# Fitting a minibinder to UPF0235 protein KDK44_02920

A tyrosine at the end of a helix marks this site on UPF0235 protein KDK44_02920, from a Chlamydiia bacterium. Beside it lie a patch of valines and an open strand edge. The starting design, an 88-residue minibinder, lays its first helix across the patch and pairs its third strand with the edge.

Target sequence: MLRQQAASKKIFGQKYPSFRSTIVIIQVKVIASARENRVVGFDNEVLKVKCTAIAEKGKANAAVIALLADYYGVSKSAITIVRGATSSFKTVNVATTMSL

Starting binder: MSEEEEERRFQTKILLRLLQLGEARKLFPSDKEFSRYIRRVLRRLRRALGEDVKVEAELIRRDGRPAIRVRIRRANRPYQTYIVLLED

A model of the two together, with the target as the first chain:
């Protein structure tokens, strides 16, 4: 699945480039043990997210991924926590092949 | 439509446009042409988001990779910040 392919050359000027997803990085602050699961909004360039899961060593991660996936209308597989798995401050990658 | 749903759609529109930017890098391999394309896309995004929305972009390097830092500002709100990773 993640094997690097040689980049496709433009032969007829209409060939699409190699098949790779764009990654958008978002910095997220998780507020655990909240009354609801909700994307609050940006504050100090960090996206604040409330979740009902308790603040226990990574237990909120699945809830955060599900919440962000639903919020943005993307697959859960498009969202990866790449830093801060055990921290309230998380670095999140959003990567997908979007149908437009 | 509620304010919450309107905000969600605003945020989703931004994310979808940013995901498209990185895919276009291979069509515009020179930095000059790509920068011109970025400006065009972000100008269209600003118009789609509202005339009182500011969109700023800066080419940066992140962990040795080229990237775009995109900041979006609405009146009386802090900047929203996204990093779009690009291919070398």
């Amino acid at each position: 699945m993640l094997r690097q392919q040689a980049a496709s050359k433009k032969i007829f000027g209409q060939k699409y480039p190699s098949f790779r997803s764009t990654i958008v990085i978002i910095q997220v602050k998780v507020i655990a043990s909240a009354r609801e699961n909700r994307v609050v909004g940006f504050d100090n360039e960090v996206l604040k997210v409330k979740c009902t899961a308790i603040a226990e060593k990574g237990k909120a991660n699945a809830a955060v991924i599900a919440l962000l996936a639903d919020y943005y209308g993307v697959s859960k597989s498009a969202i990866t926590i790449v830093r801060g798995a055990t921290s309230s401050f998380k670095t999140v990658n959003v990567a997908t092949t979007m149908s437009l | 439509m509620s304010e919450e749903e309107e905000e969600r759609r605003f945020q989703t529109k931004i994310l979808l446009r940013l995901l498209q930017l990185g895919e276009a890098r291979k069509l515009f391999p020179s930095d000059k042409e790509f920068s011109r394309y970025i400006r065009r896309v972000l100008r269209r995004l600003r118009r789609a988001l509202g005339e009182d929305v500011k969109v700023e972009a800066e080419l940066i390097r992140r962990d040795g990779r080229p990237a775009i830092r995109v900041r979006i500002r609405r009146a009386n709100r802090p900047y929203q910040t996204y990093i779009v990773l690009l291919e070398d």

All structures here are predicted, and every verdict on binding is computed from them rather than measured. Each mutant is made from, and compared with, the best design so far, called the current lead. Residues belong to the binder unless marked as the target's.

## Mutant 1

Should p.Ile83Thr be avoided? Not necessarily; it is predicted to be neutral, and the starting design remains the current lead. On the third strand, threonine keeps isoleucine's packing and backbone hydrogen bond with target Ile25. Both side chains are beta-branched and suit a strand, which may explain the tolerance.

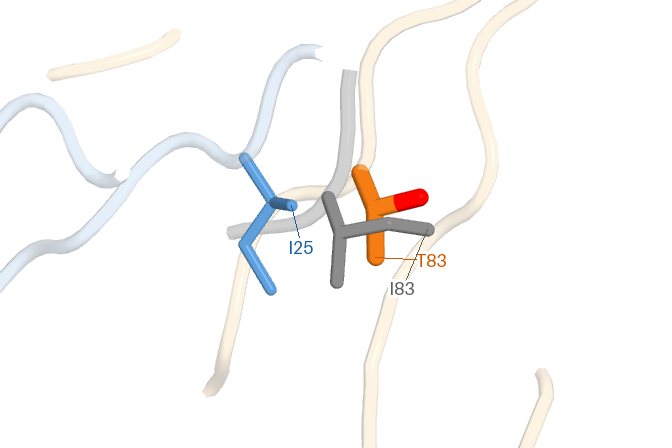
The p.Ile83Thr edit beside target Ile25, with the old side chain gray, the new one orange and the target blue. Here and below, any dashes link polar atoms that lie close in one sampled model; the text goes by what most predictions agree on, which may be fewer bonds.

## Mutant 2

Is the binder worse than the current lead after p.Arg8Tyr/p.Leu27Lys/p.Pro78Leu/p.Ile83Thr? Yes, it is predicted to bind far worse, with no reliable placement on the target. Helix residue Arg8 had rested against target Tyr71 and hydrogen-bonded to its backbone, while loop residue Pro78 only grazed the target and Leu27 made no lasting contact. Since Thr83 alone is neutral, suspicion falls on the other edits.

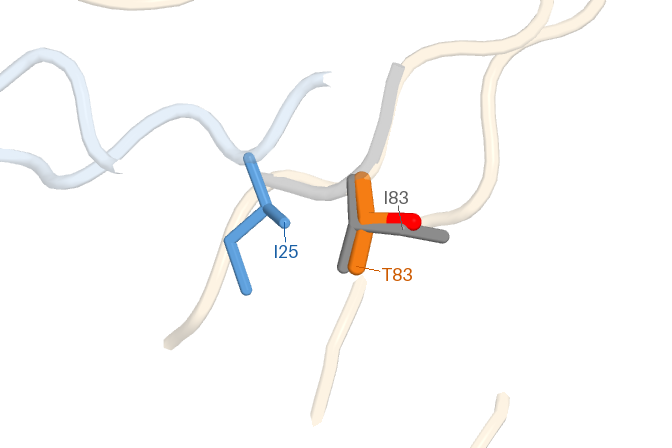
The p.Ile83Thr edit near target Ile25, overlaid on the earlier pose.

## Mutant 3

Does p.Gln20Leu/p.Gly22Leu/p.Pro78Phe/p.Ile83Leu push affinity up or down? Far down, in the prediction, and no convincing complex forms. Ile83 had paired with target Ile25, while Gln20, Gly22 and Pro78 only skimmed the surface. Added bulk might crowd the fit, for example at position 22 near target Thr22, but no single edit can be blamed.

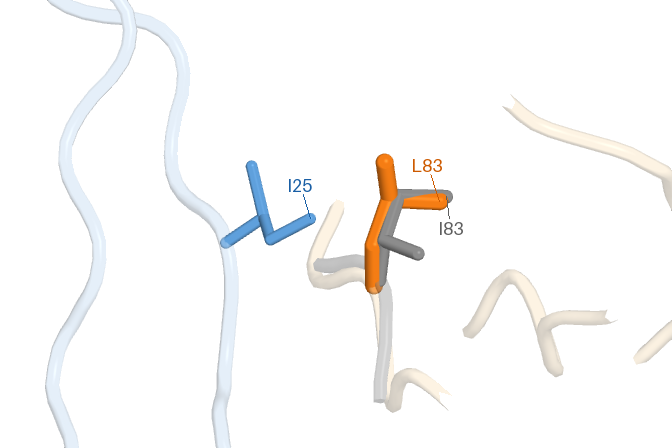
The p.Ile83Leu edit near target Ile25, overlaid on the earlier pose.

## Mutant 4

Should p.Glu23Ser be avoided? No, it boosts predicted binding, and this mutant becomes the current lead. This helix position makes a backbone hydrogen bond with target Thr22 both before and after. Serine is smaller and uncharged, but the contacts do not explain the gain.

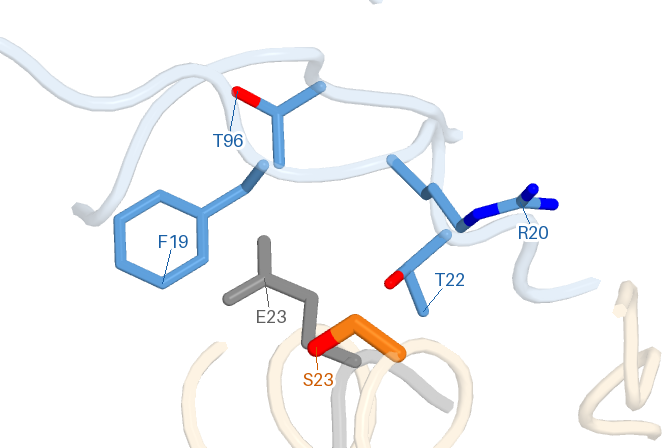
The p.Glu23Ser edit among target Phe19, Arg20, Thr22 and Thr96.

## Mutant 5

Does p.Arg8Glu/p.Ser23Val/p.Lys26Glu/p.Tyr79His make a worse binder than the current lead? Yes, modelled binding is weaker. Glu26 turns a like-charge encounter with target Arg20 into a salt bridge, while positions 23 and 79 keep their contacts. However, Glu8 gives up arginine's hold on target Tyr71 and brings negative charge near target Asp70, which plausibly outweighs the new bridge.

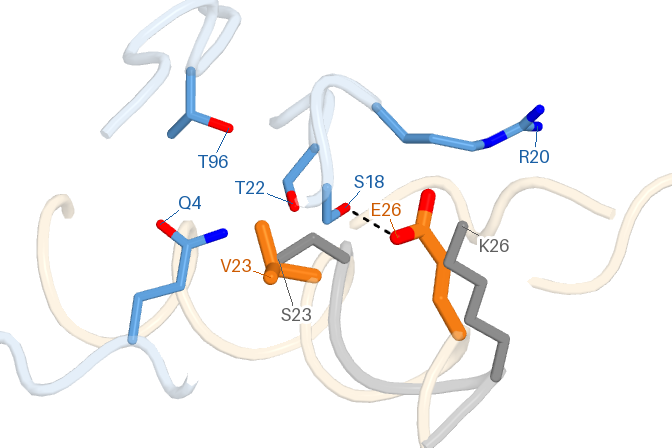
The p.Ser23Val/p.Lys26Glu edits near target Arg20 and Thr22, with the old binder laid onto the new pose.

## Mutant 6

Which way does p.Glu87Ala/p.Asp88Asn move affinity? Neither way, the prediction suggests, so the edits are not kept. Both tail residues let go of the target, and the salt bridge from Asp88 to target Arg20 disappears. That pairing seems to be worth little, as is common at a flexible chain end.

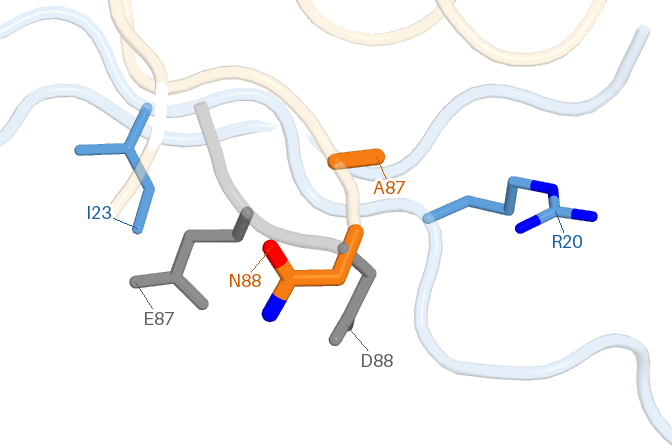
The p.Glu87Ala/p.Asp88Asn edits near target Arg20 and Ile23.

## Mutant 7

Is p.Tyr79Met an edit to avoid? Not necessarily; computed binding is about the same, and the current lead stays. Loop residue Tyr79 only brushes target Phe42 and Glu45, whereas methionine settles against that glutamate. Nonpolar contact with a charged residue apparently adds little here.

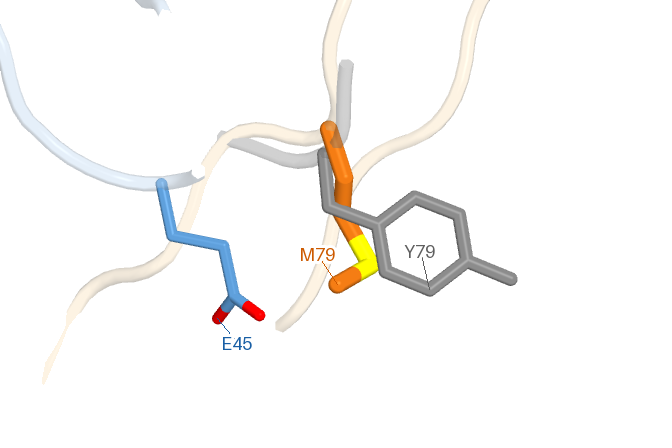
The p.Tyr79Met edit beside target Glu45, with the old binder laid onto the new pose.

## Mutant 8

Is the binder worse than the current lead after p.Leu15Gln/p.Glu87Asp? Yes, it is expected to bind far worse, and cannot be placed with confidence. Helix residue Leu15 had nestled among target Val24, Tyr72 and Val94. Position 87 hardly reaches the target and has already tolerated alanine, so a polar amide in the hydrophobic patch is the likelier cause.

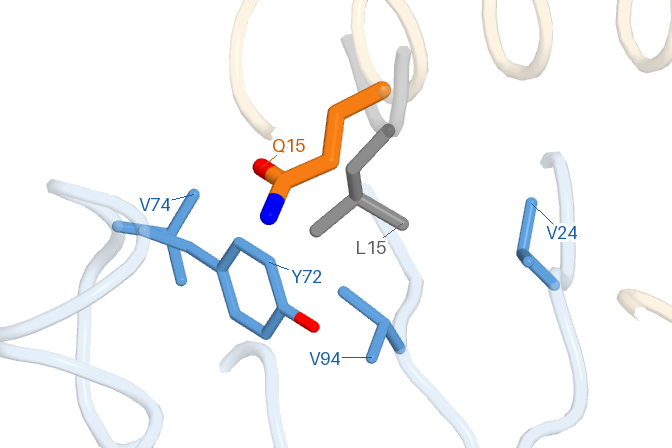
The p.Leu15Gln edit among target Val24, Tyr72 and Val94, overlaid on the earlier pose.

## Mutant 9

Would you expect p.Tyr82Phe to push affinity up or down? Predicted affinity falls sharply. From the third strand, Tyr82 contacts target Val24, Ile26 and Phe42; phenylalanine keeps only the last of these, and the binder shifts. Only a hydroxyl is removed, so that group probably helps seat the ring.

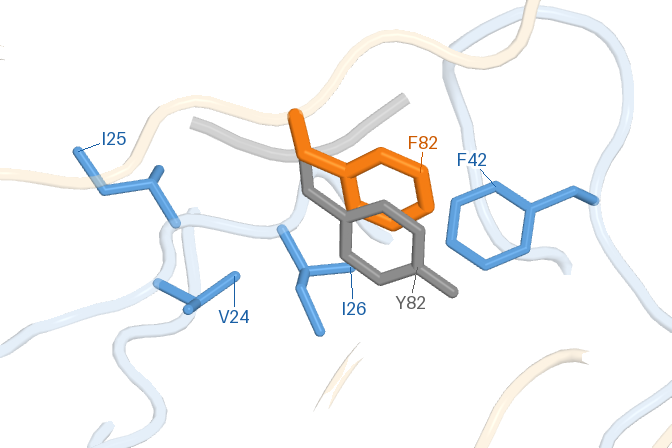
The p.Tyr82Phe edit among target Val24, Ile26 and Phe42.

## Mutant 10

Should p.Leu19Phe be avoided? No, it strengthens modelled binding and joins Ser23 in the current lead. The ring keeps leucine's contacts with target Val24, Val94 and Ala95 and also spreads onto target Thr22 and Thr96. Fuller coverage probably helps, though the binder also shifts, letting Arg8 form a salt bridge with target Asp70.

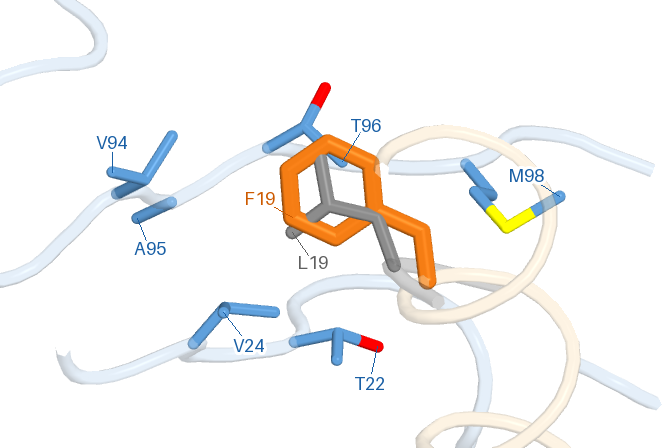
The p.Leu19Phe edit among target Thr22, Val24, Val94 and Thr96, with the old binder laid onto the new pose.

## Mutant 11

Does p.Leu15Arg/p.Lys26Leu/p.Pro78Arg/p.Ile83Ala leave the binder worse than the current lead? Yes, predicted binding is far worse, with no dependable pose. Arg15 brings charge to the hydrophobic patch around target Val24, a likely penalty. The edits also replace Pro78, which leaned on target Phe42 and Asp43, and trim Ile83 beside target Ile25, so the blame may be shared.

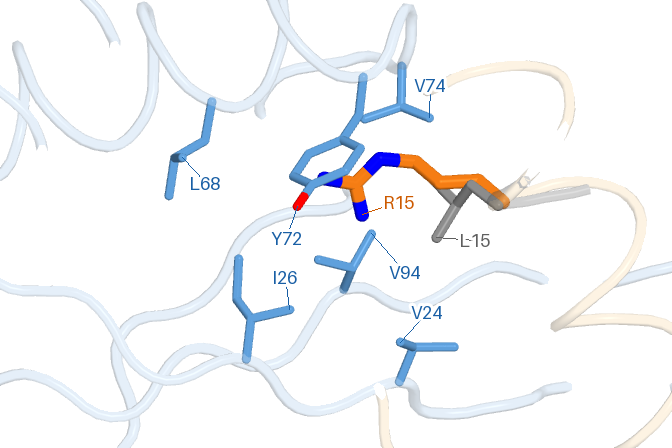
The p.Leu15Arg edit among target Val24, Tyr72 and Val94, overlaid on the earlier pose.

## Mutant 12

Does p.Thr12Arg/p.Gln80Ser send affinity up or down? Up, by the prediction, and both edits enter the current lead. Helix residue Thr12 had hydrogen-bonded to the backbone of target Tyr72. Arginine instead lies against that residue and bonds to the backbone of target Asp70 and Tyr71, while Ser80 preserves contact with target Phe42. Arginine may suit the exposed carbonyls at this helix end, though neither edit is tested alone.

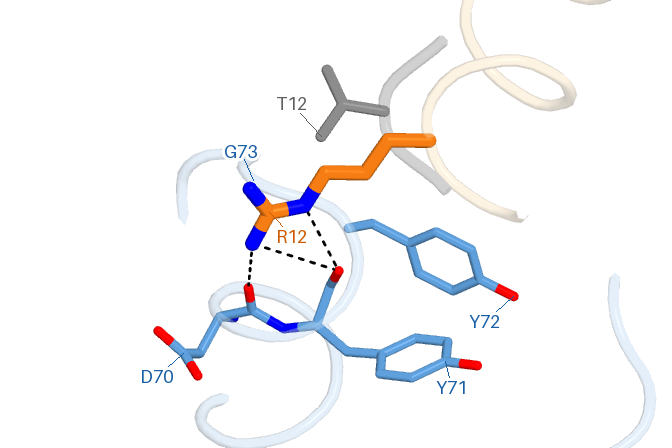
The p.Thr12Arg edit beside target Asp70, Tyr71 and Tyr72.

## Mutant 13

Should p.Glu7Asp be avoided? Not necessarily; it is computed to be neutral, and is not kept. Glu7 scarcely meets target Tyr71, whereas aspartate presses against it and forms a hydrogen bond. The binder also shifts and loses the salt bridge from Glu87 to target Arg20 and Tyr79's packing with target Glu45, so gains and losses may cancel.

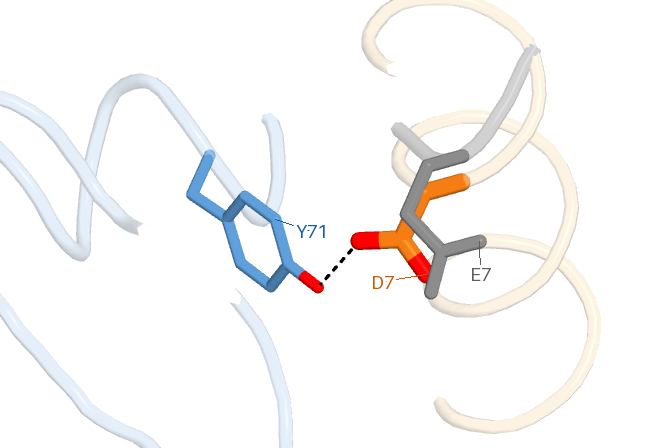
The p.Glu7Asp edit beside target Tyr71.

## Mutant 14

Is the binder worse than the current lead after p.Leu15His/p.Leu27Met/p.Tyr79Phe/p.Glu87Asp? Yes, expected binding is far weaker, and its placement is uncertain. Tyr79 had contacted target Glu45, and Glu87 target Arg20, but both positions have tolerated other edits. The main suspect is polar histidine replacing leucine against target Val24, Tyr72 and Val94.

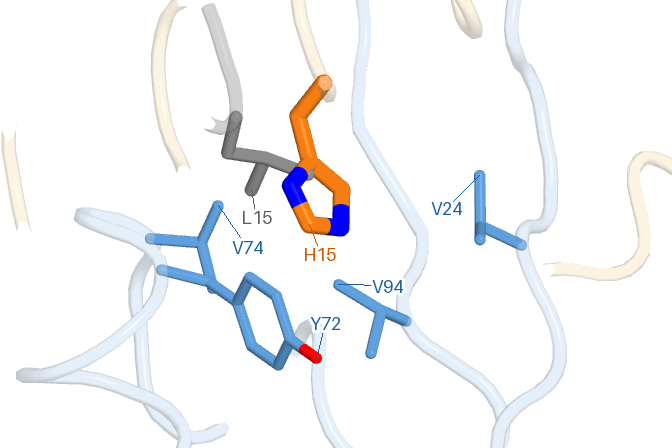
The p.Leu15His edit among target Val24, Tyr72 and Val94.

## Mutant 15

Which way does p.Glu7Asp/p.Leu27Arg/p.Pro78Gly/p.Thr81Gly push affinity? Up, as modelled, making this the current lead. Asp7 again bonds to target Tyr71, and Arg27 finds no stable partner. Gly78 gives up packing with target Phe42 and Asp43, and Gly81 loses threonine's hydrogen bond to target Glu45. That glutamate now forms a salt bridge with Arg69 and a backbone hydrogen bond with Tyr79. The glycines may provide room and flexibility for this rearrangement, but their effects are not isolated.

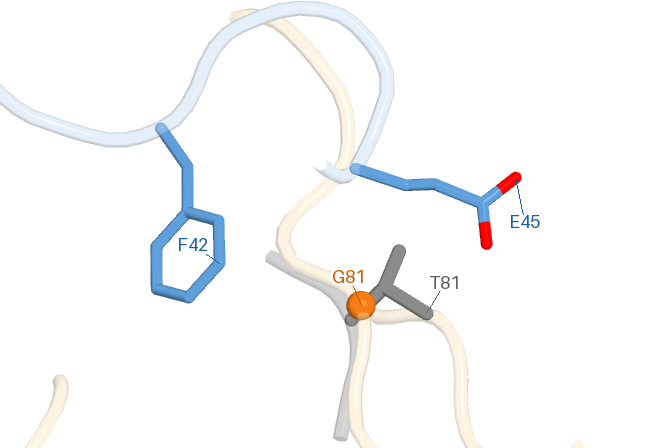
The p.Thr81Gly edit near target Phe42 and Glu45.

## Mutant 16

Should p.Ile83Thr be avoided in this new setting? Not necessarily; predicted binding is about the same, and Ile83 stays. Threonine loses the packing against target Ile25 but retains the backbone hydrogen bond, suggesting that strand pairing matters more here than side-chain contact.

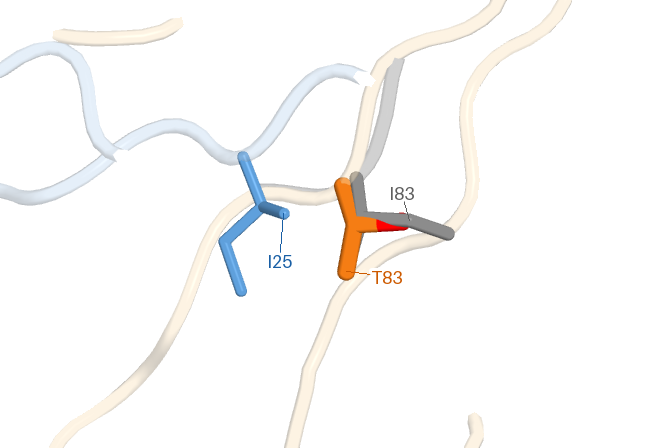
The p.Ile83Thr edit beside target Ile25.

## Mutant 17

Does p.Gly81Asn make a worse binder than the current lead? No, it is predicted to bind about the same, so Gly81 remains. Asparagine reaches from the third strand to target Glu45, which glycine only grazed, but that glutamate loses its salt bridge with Arg69. The exchange looks roughly even.

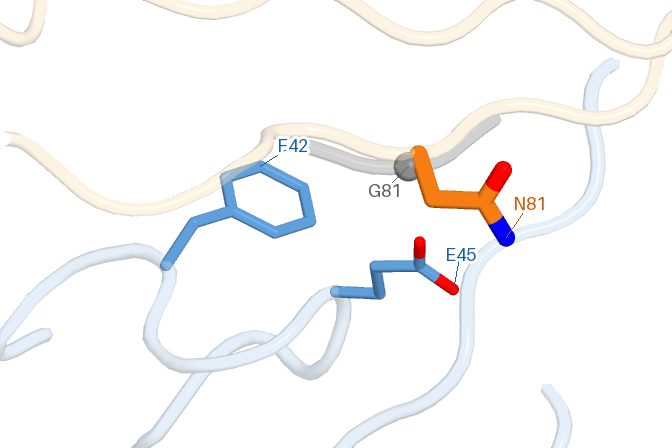
The p.Gly81Asn edit near target Phe42 and Glu45.

## Mutant 18

In your view, does p.Val84Lys push affinity up or down? Computed affinity drops steeply. Val84 lightly touches the target strand from Thr22 to Val24. Lysine lies against target Thr22, while Tyr82 loses the hydrogen bond and packing it has with target Tyr72 in the current lead. The long, charged side chain may do its harm by unsettling that nearby anchor.

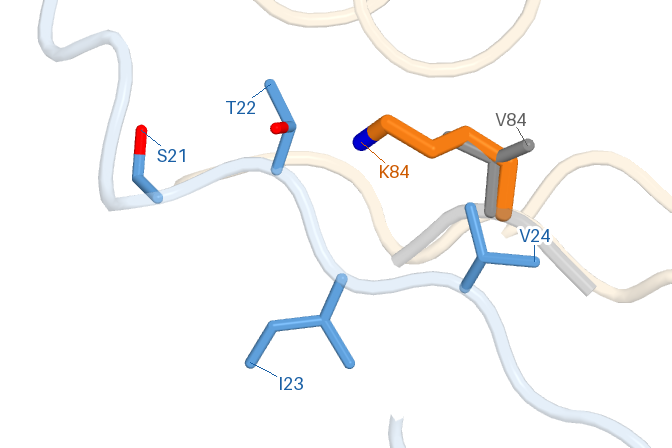
The p.Val84Lys edit near target Thr22, Ile23 and Val24, with the old binder laid onto the new pose.

## Mutant 19

Should p.Arg12Gln/p.Leu15Phe/p.Arg71Ala/p.Tyr82Arg be avoided? Yes, predicted binding drops greatly, leaving no trustworthy pose. Arg12 had held the target's helix end, Arg71 had formed a salt bridge with target Glu45, and Leu15 and Tyr82 had both met target Val24 and Tyr72. Phenylalanine may be too bulky for that patch and arginine too polar, but the effects cannot be separated.

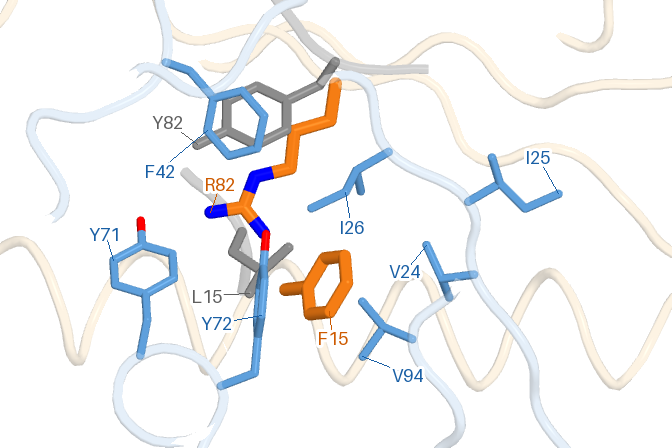
The p.Leu15Phe/p.Tyr82Arg edits among target Val24, Ile26, Phe42, Tyr72 and Val94.

## What this target wants

Mutant 15 is the best design overall and is predicted to bind far better than the start. It carries p.Glu7Asp/p.Thr12Arg/p.Leu19Phe/p.Glu23Ser/p.Leu27Arg/p.Pro78Gly/p.Gln80Ser/p.Thr81Gly.

Final binder: MSEEEEDRRFQRKILLRLFQLGSARKRFPSDKEFSRYIRRVLRRLRRALGEDVKVEAELIRRDGRPAIRVRIRRANRGYSGYIVLLED

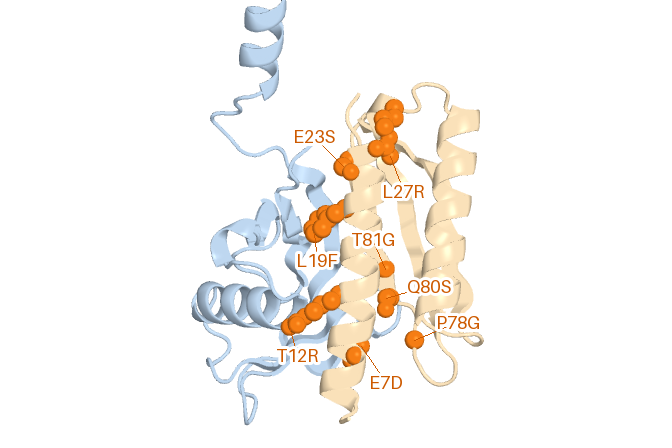
The final complex, with the target pale blue, the binder pale orange and side chains that differ from the start as orange spheres.

The predictions favor a hydrophobic core around target Val24, Tyr72 and Val94, supplied by leucine at binder position 15, phenylalanine at 19 and tyrosine, hydroxyl included, at 82. Alongside it, Ile83 and Leu85 pair their backbones with target Ile25 and Ile23, and threonine serves about equally at 83. Serine is preferred to glutamate at 23.

Around this core, the favored design sets Arg8 and Arg12 against the target's helix end at Asp70 and Tyr71, and Arg69 and Arg71 against target Glu45. Small residues at 78, 80 and 81 appear in improved mutants, though only with other edits, and the tail's salt bridge to target Arg20 seems dispensable.

The predictions argue against phenylalanine at 82 and lysine at 84. Less directly, because the evidence comes from combined edits, they also discourage an acid at 8 and polar, charged or bulkier replacements for Leu15.